Q: The target is PRTRC system protein E from Candidatus Competibacteraceae bacterium.

Target sequence: MSLLRDLAACLGVGERLRLELHVEDEDAGVLTLLAQPLLPAAPAGQDADAQRLRAALAHPVCLRGTPEQLDAEGSATLQRYAEQRRALHTAATELAALDTAIQQAQQTVREKRQKATAAPPKPATDPPAPTPAPTDNPDSLF

Starting minibinder sequence: DSSLADFFIEIDEEEGTIYIRVRLGDKIIEITLPLRGLSPKQRRRAIFYLKREAREAVEEARRQ

Co-folded model of the target and the binder:
Amino acid sequence: MSLLRDLAACLGVGERLRLELHVEDEDAGVLTLLAQPLLPAAPAGQDADAQRLRAALAHPVCLRGTPEQLDAEGSATLQRYAEQRRALHTAATELAALDTAIQQAQQTVREKRQKATAAPPKPATDPPAPTPAPTDNPDSLF
Amino acid sequence: DSSLADFFIEIDEEEGTIYIRVRLGDKIIEITLPLRGLSPKQRRRAIFYLKREAREAVEEARRQ
């Protein structure tokens, strides 16, 4: 039987899986199988939501039972785990794409605003228009 | 050859742990078998079983 094949189905591209097998009871044959995903290095500059999704992707699955119990229920558990991980991978990819699109849109808006403010009418930085009040200055006789 | 479907066995003497690394196409499974709590006979059986499972999985991955 292909337990390793079921485990491989849990992995996305570039991921590895650490599998620990422990004998829990010296007589009863109860086993614990702990499968820990090992993710590739995180990209620089991930925001907090991306980091949370990445942490969820690193969550292990643990199976416990006799070999018969593991054979009977292990594949279904691993299939549900794989489905959950697949959904998390999709969400993480969509979040990264959204963040990129937002940053590009913000940069474009910032550049358009800089153009608009670079040619302002300068009323805020220029002194007020000279008042015509110096029209009284004809008194300068002279 | 060793960069494709294959497997390695490595023993960490300080930890008393067997590592088996199985490459299945673009996926890697690292198997850790702690030797604590296993008799030498159980240990040999587990390693032999895991080697056979790894070989079967490798052969299937190569066909796909």

A: Every structure and outcome here is a prediction, and none comes from a binding measurement.

Q: What does the binder replacement I28P do?

A: It underperforms the starting design in silico. The position lies in the binder's third strand, but neither version docks reliably, so contacts offer no explanation.

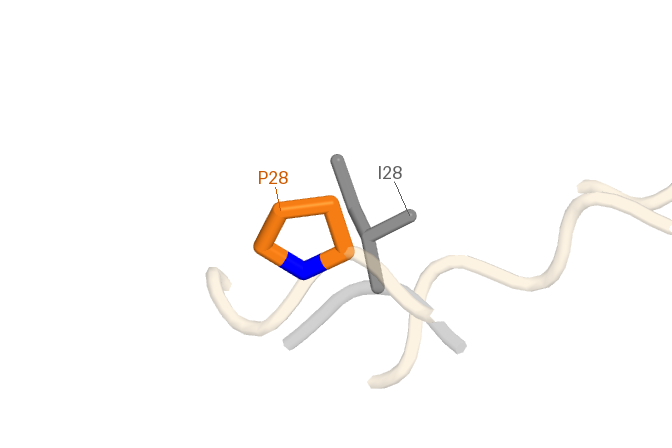
I28P, with the old binder laid onto the new pose and no target residue near enough to draw (close-ups show old side chains gray, new ones orange and target residues blue). In every panel, a dashed line is a polar contact in that particular model; the discussion ignores those that don't recur across predictions.

Q: What about I29M and I31W in that strand, with E53F in the helix?

A: The combination is computed to be unfavorable. There is still no dependable pose, and the start remains the running best.

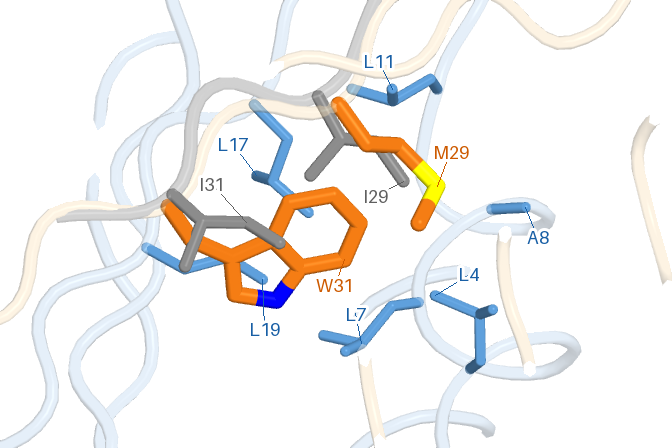
I29M and I31W with target L4, L7, A8, L11, L17 and L19.

Q: And E53L alone?

A: It outperforms the start by a wide margin in silico and becomes the running best. A defined pose emerges, with the new leucine against target L4. Exchanging a charge for a nonpolar side chain probably suits this hydrophobic patch.

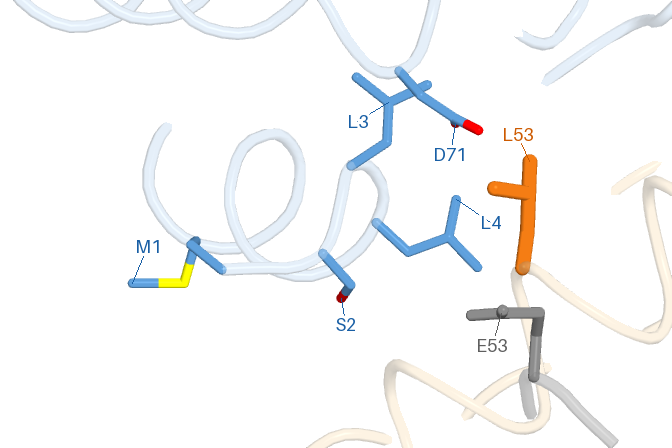
E53L with target M1, S2, L3, L4 and D71.

Q: How does I29M fare on that design?

A: It is computed to be unfavorable. Methionine keeps isoleucine's contacts with target L4, A8 and L17 and adds L19, while binder E60 loses a hydrogen bond to target R5. The stiffer, branched isoleucine may fit the strand better.

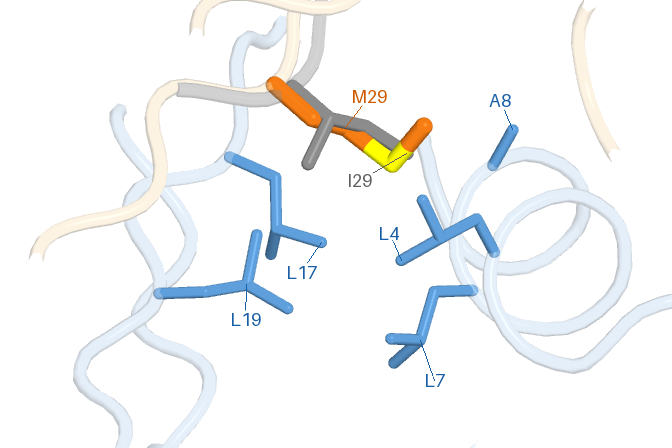
I29M with target L4, L7, A8, L17 and L19.

Q: What does L38Y do in the loop before the helix?

A: It underperforms in silico. Tyrosine lies against target V23, as leucine does, and adds a hydrogen bond to its backbone. However, the bond from binder E60 to target R5 again disappears, possibly offsetting the gain.

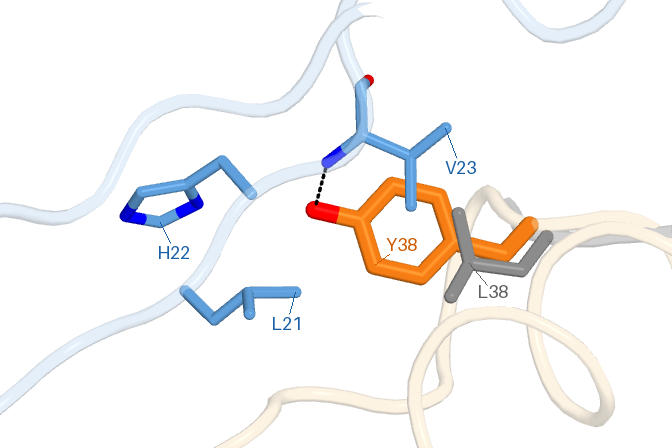
L38Y with target L21, H22 and V23.

Q: And R52Y in the helix?

A: This is computed to be strongly unfavorable. Arginine forms a salt bridge with target D71, whereas tyrosine offers a neutral hydrogen bond and packing. Contacts elsewhere rearrange too, suggesting that the charge pair helps seat the helix.

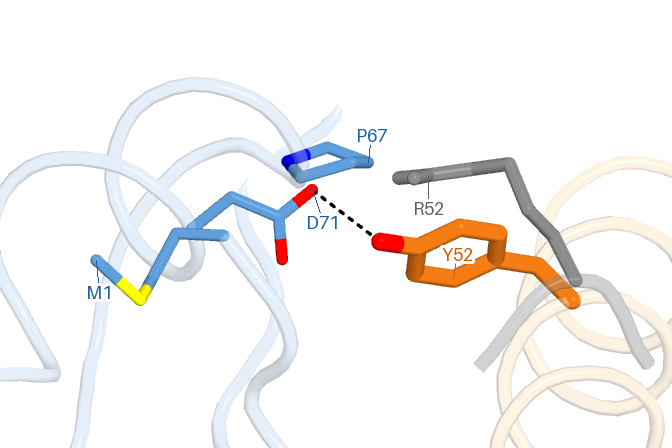
R52Y with target M1, P67 and D71.

Q: What if I9A, in the first strand, joins I29M and L38Y?

A: The trio underperforms in silico. Position 9 has no lasting target contact either way. Methionine additionally reaches target L7 and L19, and tyrosine bonds to the target's V23 backbone, but binder A57 leaves target L4. Extra contacts evidently need not improve a design.

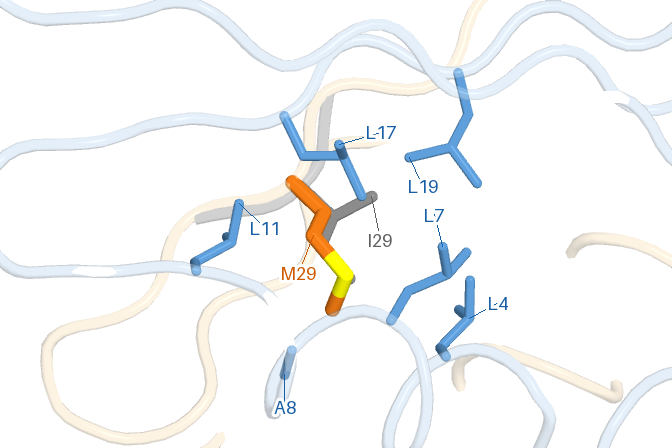
I29M with target L4, L7, A8, L11, L17 and L19.

Q: What happens with L53R?

A: It underperforms badly in silico. Leucine's contact with target L4 gives way to an uncertain pose. As with the original glutamate, charge seems ill suited here.

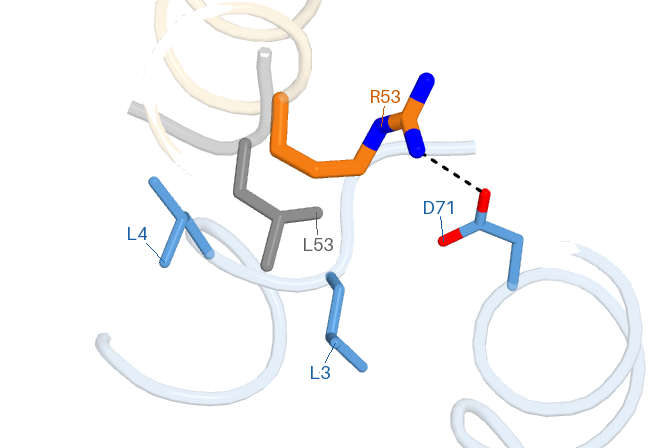
L53R with target L3, L4 and D71.

Q: How about I28P, L38Y and E56K together?

A: They are computed to be highly unfavorable. In the running best, binder I28 touches target R16 and pairs with the L17 backbone, binder L38 meets target V23, and binder E56 grazes target S2. The variant has no reliable placement, and no single replacement can be blamed.

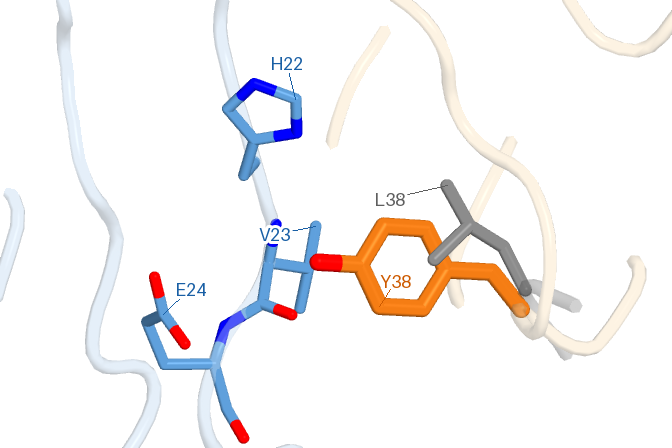
L38Y with target H22, V23 and E24, the variant laid onto the earlier design's pose.

Q: And L24K, E30Q and A57G?

A: This set falls far short in silico, leaving the pose unresolved. It removes binder E30's charge pairing with target R16 and alters the side chains touching target R5 (binder L24, second strand) and L4 (binder A57, helix). Any of these could matter.

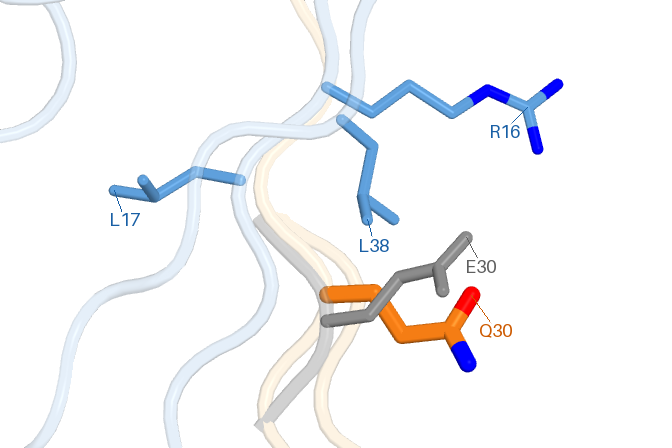
E30Q with target R16, L17 and L38.

Q: What comes of I29L, S39N and Q42N?

A: The computed effect is very unfavorable, and docking becomes uncertain. Leucine reshapes the contact with target L4, A8 and L17, while the asparagines replace a loop serine grazing target E26 and a helix glutamine touching V23 and E26. Their effects cannot be separated.

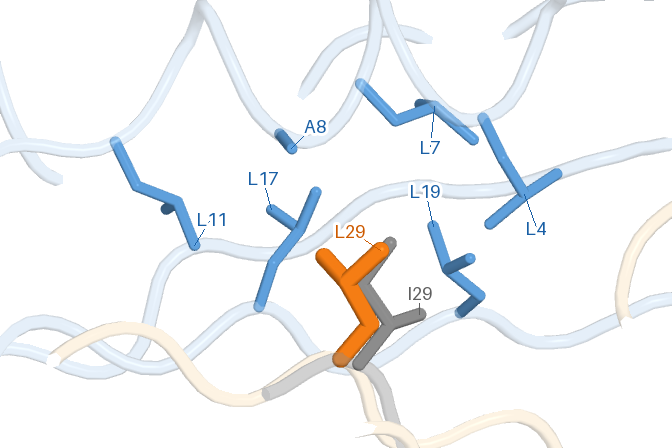
I29L with target L4, L7, A8, L11, L17 and L19.

Q: What about L53F?

A: It greatly underperforms in silico, with no trustworthy pose. Phenylalanine is nonpolar too, so the site beside target L4 probably favors leucine's size and shape as well.

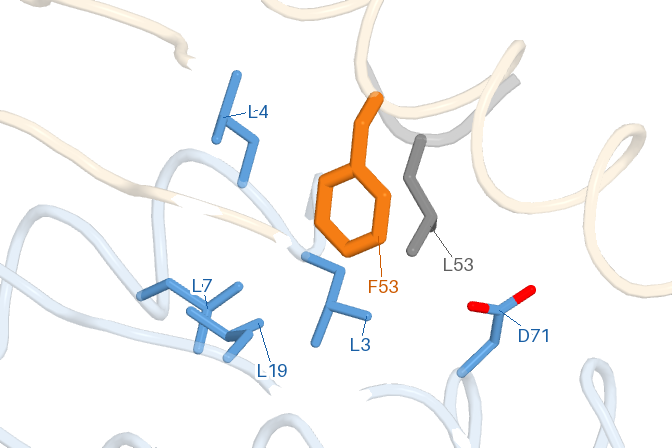
L53F with target L3, L4, L7, L19 and D71.

Q: And Q42L?

A: It is computed to be sharply unfavorable. Leucine touches target V23 and E26 just as glutamine does, so the contacts do not explain the drop.

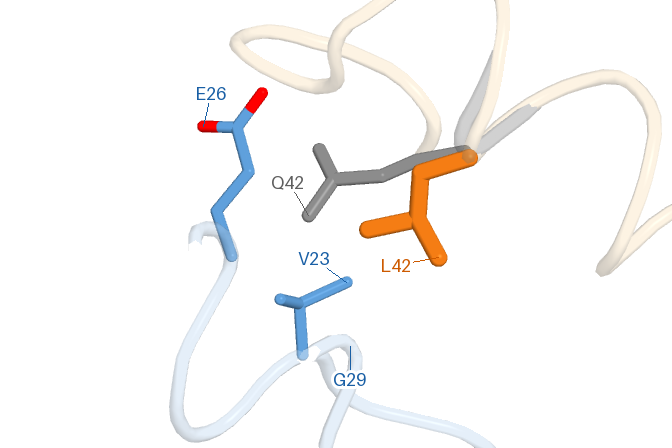
Q42L with target V23, E26 and G29, the old binder laid onto the new pose.

Q: How do L38Y, Q42A and A61V fare together?

A: They outperform the running best in silico, and all are carried forward. Tyrosine bonds to the target's V23 backbone, alanine touches target E26 but no longer V23, and valine keeps the helix against target R5. Binder S39 gains a backbone hydrogen bond to target E26. Since L38Y alone is unfavorable, the smaller residue at 42 may make room for it, though no trial isolates this.

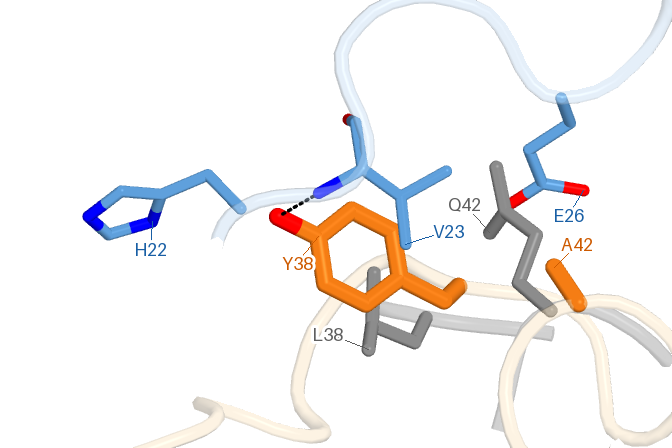
L38Y and Q42A with target H22, V23 and E26.

Q: What does E56K do on this design?

A: It is computed to be roughly neutral and is not kept. Lysine contacts target S2 more fully than glutamate, and binder E60 gains a hydrogen bond there. Charge at 56 seems to matter little.

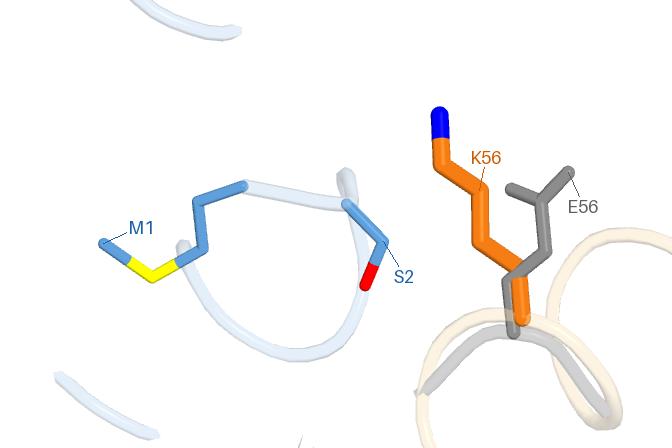
E56K with target M1 and S2.

Q: And I28P in this setting?

A: It underperforms in silico. Proline retains the contact with target R16 and a backbone bond to L17, but binder I29 loses target L4 and binder E30 loses its salt bridge to R16. The rigid ring may distort the strand.

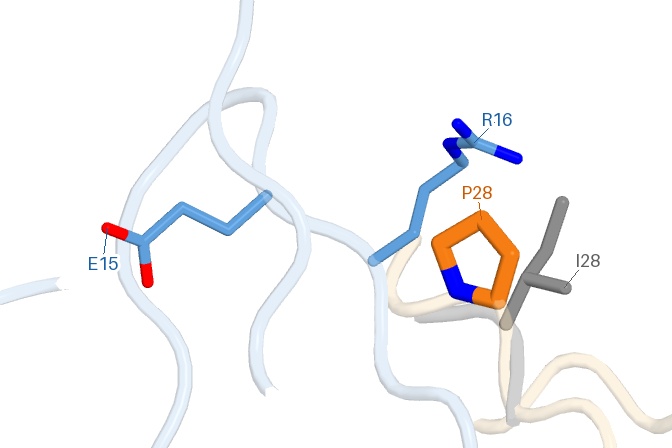
I28P with target E15 and R16.

Q: What about L33F, farther along that strand?

A: It is computed to be favorable and becomes the running best. Leucine touches only target L21, while phenylalanine spans L21 and V23. The broader ring plausibly covers this nonpolar surface better, although contacts also shift elsewhere.

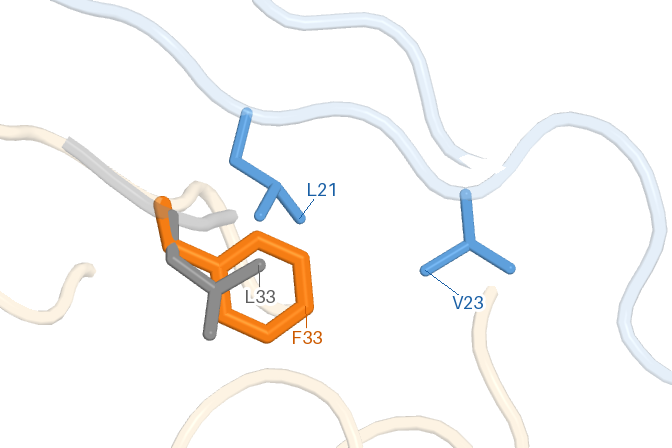
L33F with target L21 and V23.

Q: And L50I in the helix?

A: Performance in silico is about unchanged, so leucine stays. Both side chains rest against target L21, which appears to accept either shape.

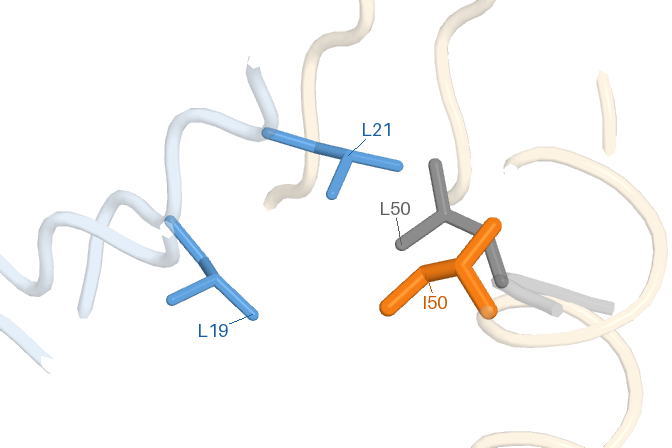
L50I with target L19 and L21.

Q: Which design is best overall?

A: The one carrying L33F, L38Y, Q42A, E53L and A61V. It far outperforms the start in silico and has a well-defined predicted interface.

Its sequence: DSSLADFFIEIDEEEGTIYIRVRLGDKIIEITFPLRGYSPKARRRAIFYLKRLAREAVEEVRRQ

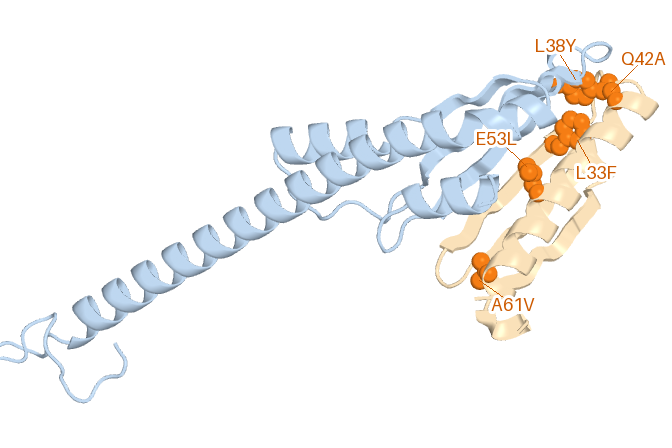
The final complex, with the target pale blue, the binder pale orange and side chains that differ from the start as orange spheres.

Q: What does this target want from a binder?

A: The predictions favor a strand whose residues 28, 30 and 32 pair with the target backbone at L17, L19 and L21, flanked by nonpolar packing. The clearest preference is leucine at binder 53, against target L3 and L4. Isoleucine suits 29, beside target L4, A8 and L17, and phenylalanine suits 33, over target L21 and V23. Position 50 takes leucine or isoleucine.

Around that core, the models favor arginine at 52 facing target D71, and the best design has salt bridges from binder E30 to target R16 and binder E60 to target R5. Tyrosine at 38 is favored only in company with alanine at 42 and valine at 61.

The predictions argue against a charge or phenylalanine at 53, proline at 28, methionine at 29, leucine at 42 and tyrosine at 52.